Q: The target is a nucleotidyltransferase domain-containing protein from Micrococcales.

Target sequence: MIPALDTTTNFLPLGRYACTLDELKQQYVDDPRFTGSTTRAAIYDDFLAARKMLDAISPDLIEKVWVGGSFVTGLTDPDDLDCTFVISGPAFRALDTNGLRAKVMAFNKKGWVRKKAFLRVETFLLVREPIANPWLKDGLHPDAVAYLSVRGAWDDWWMRVRTNPDKSAAPVLEDAEPKRGYLEVSWK

Starting minibinder: NEDEEPTPEEEFDNLFLVSRLKKILKKVLSDEEADEEAEKVVKKHGGISEDEIEKEADKLEKKFGQ

Predicted structure:
Amino acid sequence: MIPALDTTTNFLPLGRYACTLDELKQQYVDDPRFTGSTTRAAIYDDFLAARKMLDAISPDLIEKVWVGGSFVTGLTDPDDLDCTFVISGPAFRALDTNGLRAKVMAFNKKGWVRKKAFLRVETFLLVREPIANPWLKDGLHPDAVAYLSVRGAWDDWWMRVRTNPDKSAAPVLEDAEPKRGYLEVSWK
Amino acid sequence: NEDEEPTPEEEFDNLFLVSRLKKILKKVLSDEEADEEAEKVVKKHGGISEDEIEKEADKLEKKFGQ
Repeated sequence: MIPALDTTTNFLPLGRYACTLDELKQQYVDDPRFTGSTTRAAIYDDFLAARKMLDAISPDLIEKVWVGGSFVTGLTDPDDLDCTFVISGPAFRALDTNGLRAKVMAFNKKGWVRKKAFLRVETFLLVREPIANPWLKDGLHPDAVAYLSVRGAWDDWWMRVRTNPDKSAAPVLEDAEPKRGYLEVSWK
Repeated sequence: NEDEEPTPEEEFDNLFLVSRLKKILKKVLSDEEADEEAEKVVKKHGGISEDEIEKEADKLEKKFGQ
């Protein structure tokens, strides 16, 4: 269940909200609020296409997707959909070839999906490692340590509201305060 | 082979090429027409190179464009 946007800020309330793909579409594409949008329907279709490309490599790869940025705000015409695919570390390592792994990792290159697949989606990856005891200081595998670090970074990143409208500008400490929510989308 | 499913690599490559072909076709066709034509080309060939995409786009531009 996705909460309503804050009427003052036009953002989701602070948090990460689990939802279905249908709920995402209903609230951010089909909602009467967005009938004037010229970009949202096409961007959503591009998101589905990007997802299908990864699913083609392995149906077990994508666990869920964190969707942030302007698509999940009240902005009428966002330019793209920003997301982090949370993929299974075990499934990624189980891929048959380095060629398949390279195709997956292309989705973690800024701009690749937009420039090479011609899809209006900015994708990144978070490779999840199952961890029995996250407090085990000297016993965590390096992949598990990386997962915890990168998970924290993406969670922090999607809760930010940028003060500088230039997307190419370097991140600043002023923006590090969490101020908005984002979505965790699943379809399995 | 006609009785076997595509490999993951083939399926990924086909989806990648369809995505590019649809985008090119939408420059000259409606969204519905572009979807139909892109699916026909991919189904007919089972996969298509980047050069073939450009040739198909040029051919379709002449057929439906002006």

All structures and changes in binding here are computed predictions, not measurements.

What does F16Q do to the binder?

A: The design is superior by the score and becomes the parent sequence. Like Phe16, Gln16 in the first helix rests against the target's Met53, Trp112, Lys116 and Ala117, but it adds a hydrogen bond to the Lys116 backbone. That bond probably outweighs the contact lost between binder Pro8 and target Leu100.

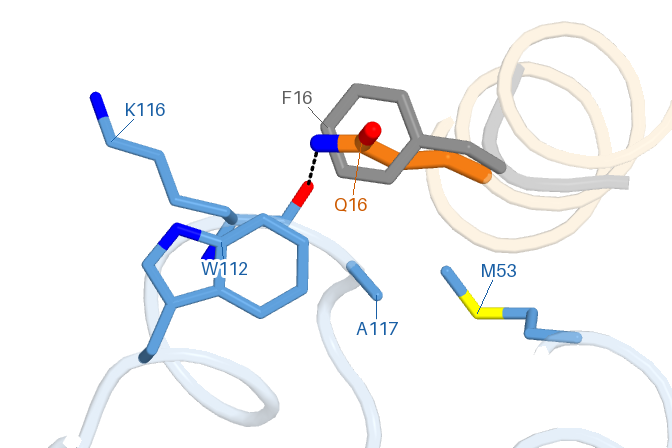
F16Q beside Met53, Trp112, Lys116 and Ala117, with the old side chain gray, the new one orange and target residues blue. These views use one predicted model apiece and draw its polar contacts as dashes; the description keeps to bonds found in a majority of the models.

Q: What about D35E?

A: It is also superior by the score and is carried forward. Neither Asp35 nor Glu35, in the binder's second helix, touches the target consistently, so the contacts do not explain the gain.

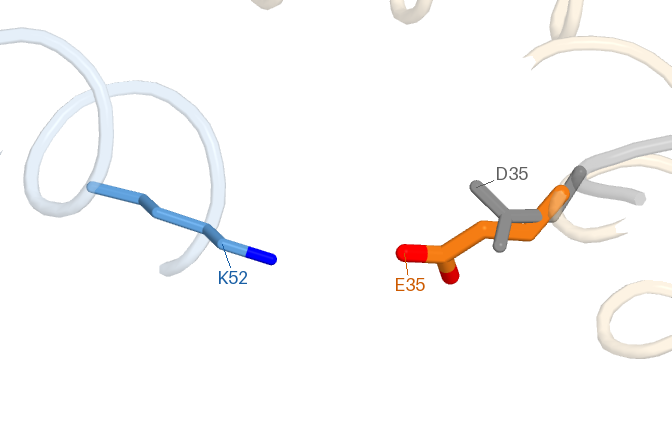
D35E, with the target's Lys52.

Q: How does S19A fare?

A: The score is about level, and the parent sequence stays. Ala19 gives up serine's hydrogen bond to the backbone of target Ala117 but still meets target Leu119. The hydroxyl appears dispensable.

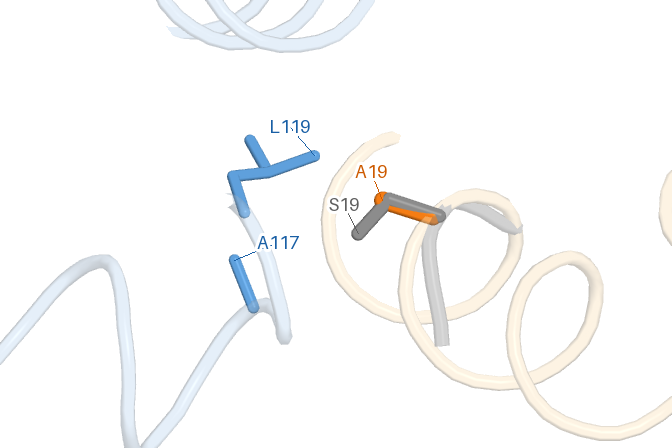
S19A beside the target's Ala117 and Leu119.

Q: And E11L/L15I?

A: This pair is inferior by the score and is dropped. In the first helix, Leu11 still touches target Ala56, and Ile15 still touches target Lys52 and Met53. Removing a charge or adding a β-branched residue to the helix could be costly, but the unchanged contacts cannot say which.

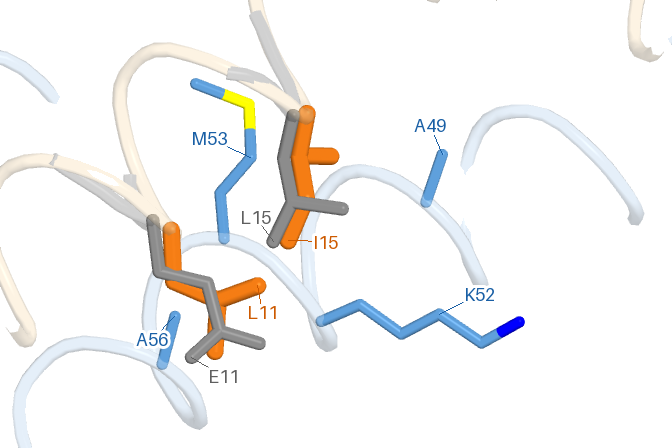
E11L/L15I near the target's Lys52, Met53 and Ala56.

Q: What happens with F12I?

A: By the score it is far inferior, and no reliable complex is predicted. In the parent sequence, Phe12 nestles among the target's Met53, Ile57, Lys103, Phe107 and Trp112. Isoleucine is hydrophobic too, but probably cannot fill the space of a broad, flat ring.

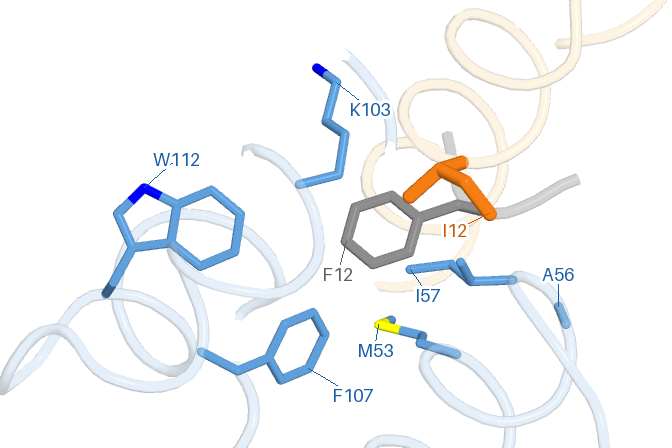
F12I among the target's Met53, Ile57, Lys103, Phe107 and Trp112.

Q: Where does S19A/H45N land?

A: It scores much like the parent sequence and is not kept. Ala19 again loses the bond to target Ala117 while staying against Leu119. Position 45, in the binder's second helix, has no lasting target contact as either histidine or asparagine.

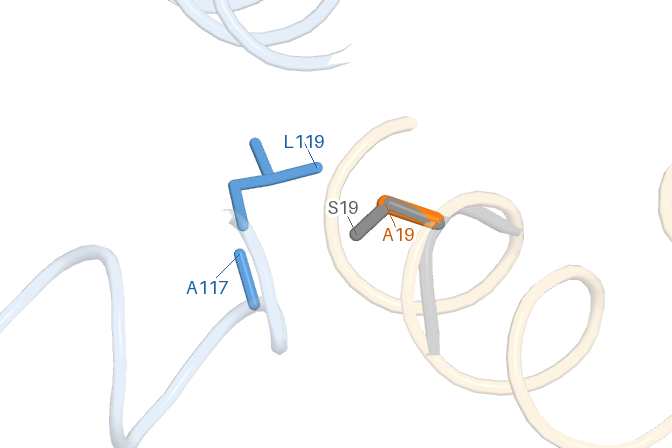
The S19A edit of this pair, with the target's Ala117 and Leu119.

Q: What comes of E10F/F12L?

A: The design is far inferior by the score, with no dependable binding mode. Binder Glu10 has no stable target contact to lose, whereas Leu12 removes the ring from its hydrophobic pocket. Given F12I, that is the likelier cause, though Phe10 may contribute.

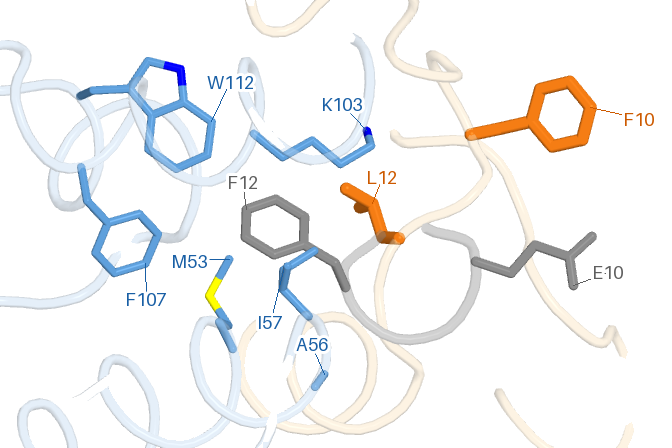
E10F/F12L laid onto the earlier pose, near the target's Met53, Ile57, Phe107 and Trp112.

Q: And F12N?

A: This too is far inferior by the score, and the binder's placement is uncertain. A small polar amide suits the mostly nonpolar pocket poorly. Since isoleucine also loses, the site seems to need phenylalanine's size and shape as well as its hydrophobicity.

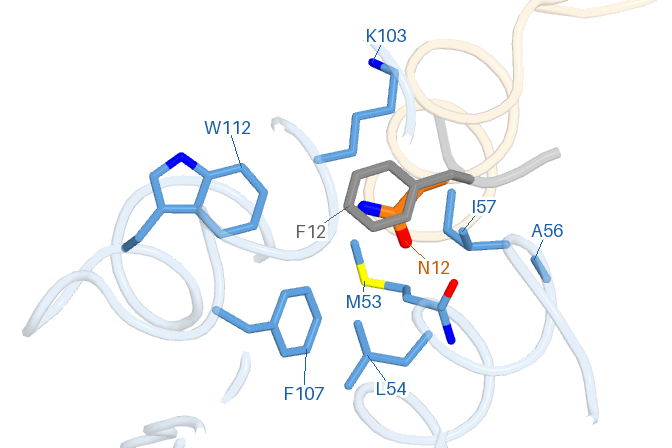
F12N laid onto the earlier pose, among the target's Met53, Ile57, Phe107 and Trp112.

Q: How does E11D/Q16E compare?

A: The score marks it as far inferior. The shorter Asp11 only grazes target Ala56. Glu16 loses its contact with target Trp112 and the bond to the Lys116 backbone, and binder Arg20 loses its own bond to that backbone. Unlike glutamine's amide, a carboxylate cannot donate a hydrogen bond, which may matter here, but either edit could be responsible.

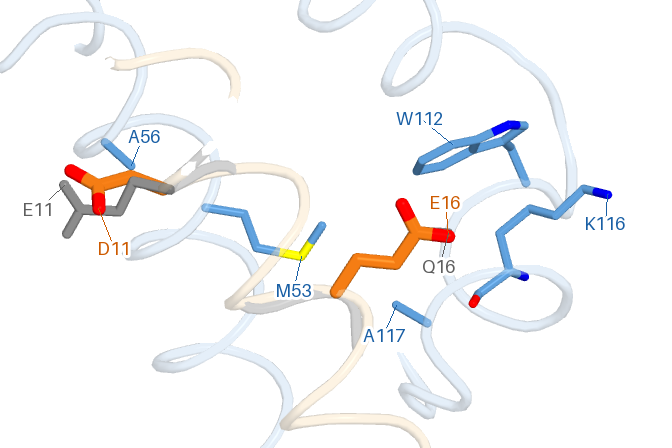
E11D/Q16E with the target's Met53, Ala56, Trp112, Lys116 and Ala117.

Q: What does Q16Y/E50D give?

A: A design that is inferior by the score. Tyr16 keeps glutamine's four target neighbors but, like the original phenylalanine, lacks the bond to Lys116. Binder Lys23 also loses a salt bridge with target Asp46 and a bond to the Phe118 backbone. Position 50, in the third helix, has no persistent target contact before or after, so the ring is the more obvious suspect, though it is not isolated.

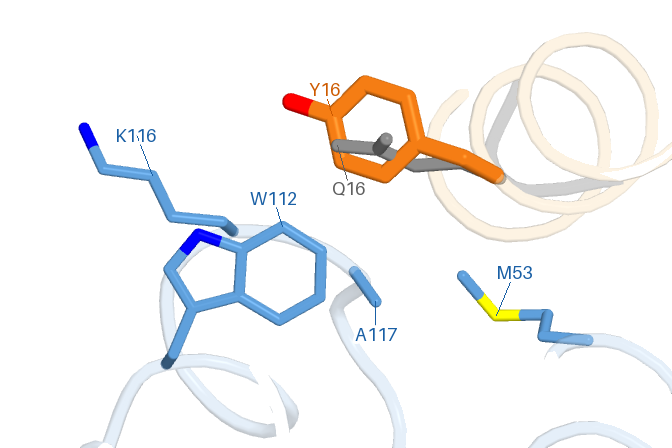
The Q16Y edit beside the target's Met53, Trp112, Lys116 and Ala117.

Q: What about E11G?

A: By the score, it is far inferior to the parent sequence. Without a side chain, binder position 11 all but loses touch with target Ala56. Glycine's flexibility may also loosen the helix right beside Phe12.

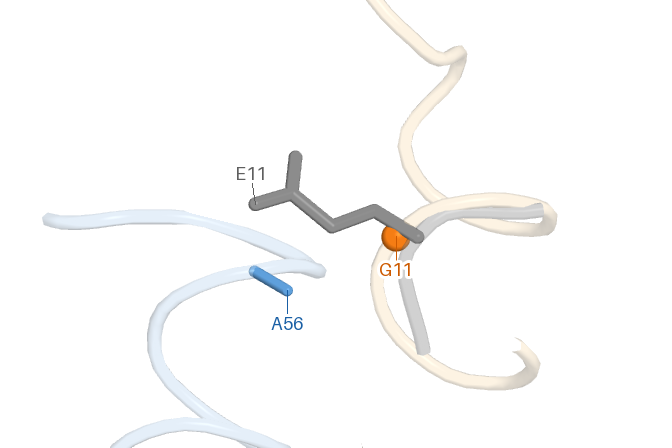
E11G opposite the target's Ala56.

Q: How does A34I/G46R fare?

A: It is superior by the score and becomes the parent sequence. Neither binder position, 34 in the second helix or 46 in a loop, holds a target contact before or after. However, the third helix now joins in: binder Glu50 rests on target Trp112, and binder Glu54 forms a salt bridge with target Lys116, while Gln16 no longer packs against that lysine. The edits may shift how the helices sit, but neither can be credited alone.

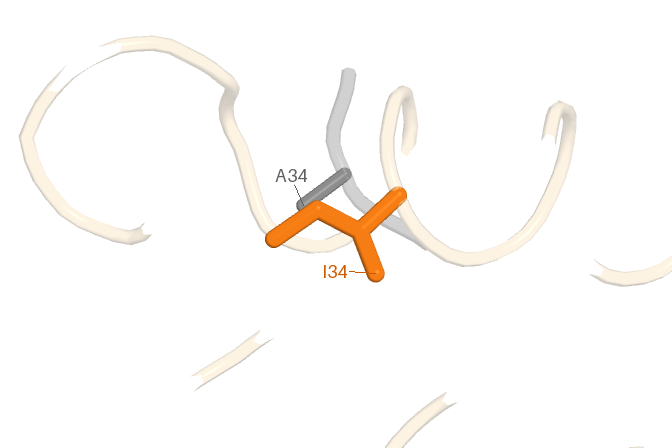
The A34I edit, with the old binder laid onto the new pose and no target residue close enough to draw.

Q: And P8F/R20M?

A: That design is far inferior by the score and yields no trustworthy pose. In the parent sequence, Pro8 touches target Ile57, while Arg20 lies along target Lys116, Ala117 and Phe118 and bonds to the Lys116 backbone. Methionine lacks arginine's hydrogen-bonding tip, and phenylalanine may crowd the start of the helix; their effects cannot be separated.

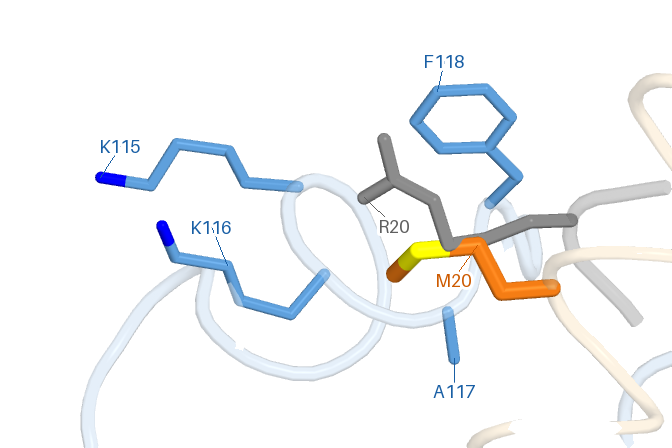
The R20M edit laid onto the earlier pose, near the target's Lys116, Ala117 and Phe118.

Q: What does E11L do alone?

A: It proves far inferior by the score, with no convincing complex. Leucine might seem a natural partner for target Ala56, yet glutamate does better, perhaps because a charge suits this edge of the interface. The drop exceeds that of E11L/L15I, but the parent sequence has changed since then.

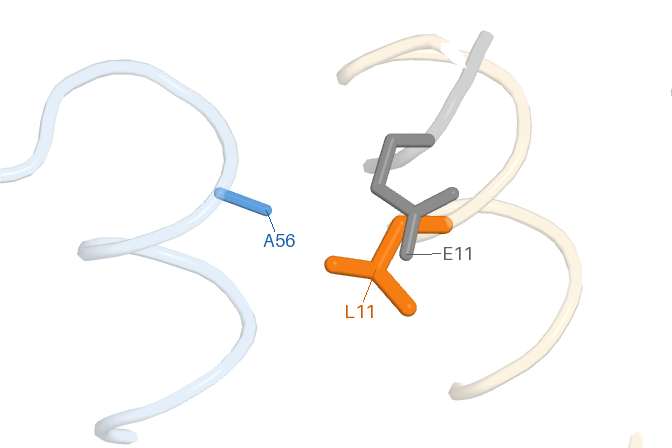
E11L opposite the target's Ala56.

Q: What is the result of N14K/S19A?

A: The score rates it superior, and both edits enter the parent sequence. Ala19 trades the hydrogen bond to target Ala117 for packing against it, and keeps Leu119. Binder position 14 has no regular target contact either way, though lysine favors a helix more than asparagine does. S19A was neutral earlier, which points toward Lys14 or the combination without settling it.

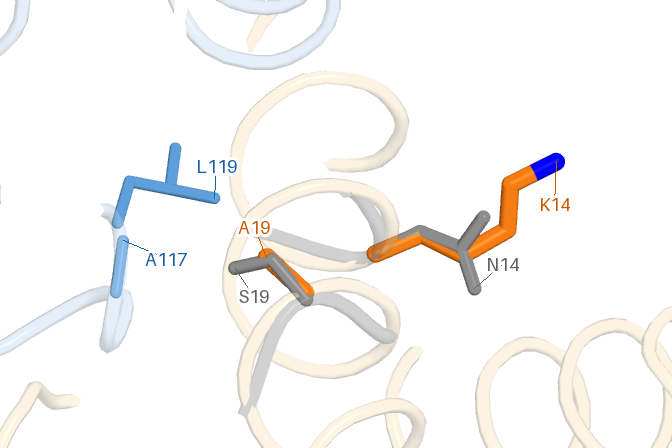
N14K/S19A, with the target's Ala117 and Leu119.

Q: How about L15M/R20Y?

A: It is far inferior by the score. Met15 adds target Ala56 to its Lys52 and Met53 contacts, and Gln16 regains packing on target Lys116. But Tyr20 retains only target Phe118, losing arginine's bond to the Lys116 backbone. Binder Ala19 parts from Ala117, and binder Lys23 loses its polar links to Asp46 and Phe118. This suggests that Arg20 helps secure the target's loop, although Met15 may share the blame.

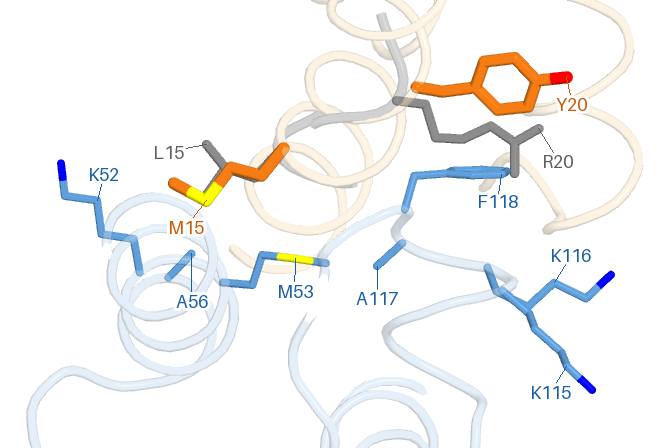
L15M/R20Y with the target's Lys52, Met53, Ala56, Lys116, Ala117 and Phe118.

Q: And E11N/A19L?

A: This design comes out far inferior by the score. Asn11 scarcely reaches target Ala56, while Leu19 keeps target Ala117 and Leu119. Three other binder-to-target contacts vanish: the hydrogen bonds from Glu9 to Thr97 and from Arg20 to Lys116, and the packing of Gln16 on Ala117. Leucine's bulk may pry the helix away, but losing Glu11 could suffice.

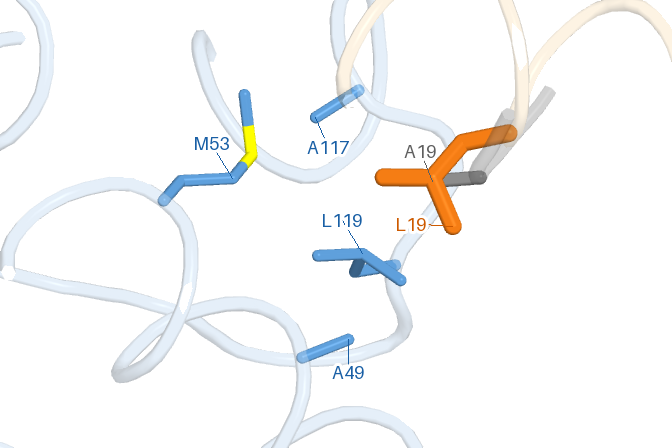
The A19L edit beside the target's Met53, Ala117 and Leu119.

Q: What does K43R change?

A: The score is essentially unchanged, and the edit is not kept. It preserves a positive charge in the binder's second helix, where neither side chain steadily engages the target.

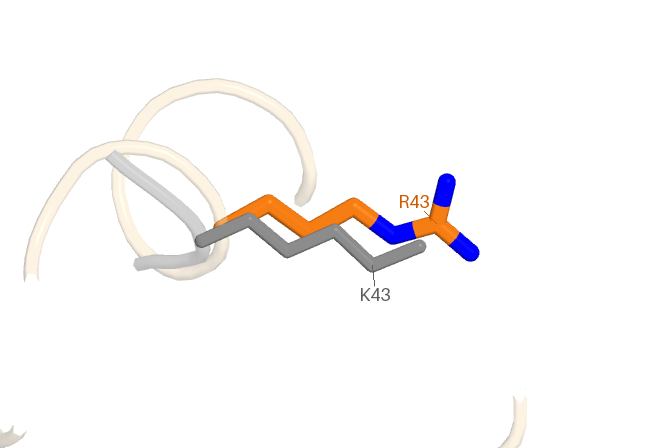
K43R, with no target residue close enough to draw.

Q: Which design is best overall?

A: The one carrying N14K/F16Q/S19A/A34I/D35E/G46R. It is far superior to the start by the score, and its interface is predicted with confidence.

Final sequence: NEDEEPTPEEEFDKLQLVARLKKILKKVLSDEEIEEEAEKVVKKHRGISEDEIEKEADKLEKKFGQ

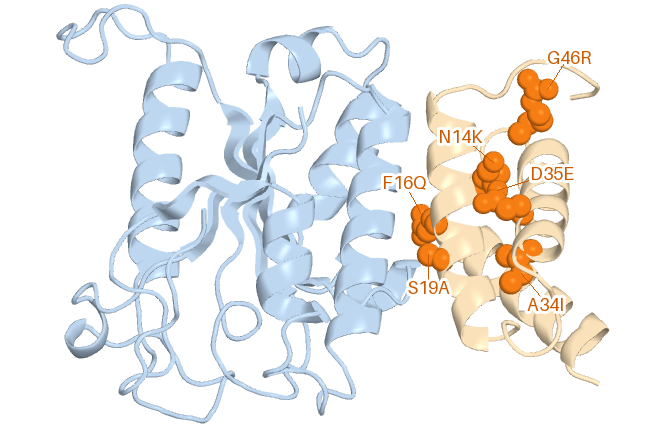
The final complex, with the target pale blue, the binder pale orange and side chains that differ from the start as orange spheres.

Q: What does this target want from a binder?

A: The predictions favor a helix anchored by Phe12 in the pocket of target Met53, Ile57, Lys103, Phe107 and Trp112, with Leu15 nearby against Lys52 and Met53. They favor glutamine at binder position 16 and arginine at 20, both bonding to the target's Lys116 backbone, a small residue at 19, and a long, charged glutamate at 11.

Polar contacts surround this core in the model. Binder Glu9 pairs with target Thr97, Asp13 with Lys103, and Lys23 with Asp46, while the third helix offers Glu50 to Trp112 and Glu54 to Lys116.

The predictions argue most clearly against smaller side chains at 12 and against glycine or leucine at 11. Less certainly, because the edits come in pairs, they disfavor replacing Arg20, adding bulk at 19, or putting glutamate or tyrosine at 16. Positions away from the interface also deserve attention, since some edits there improve predicted binding without touching the target.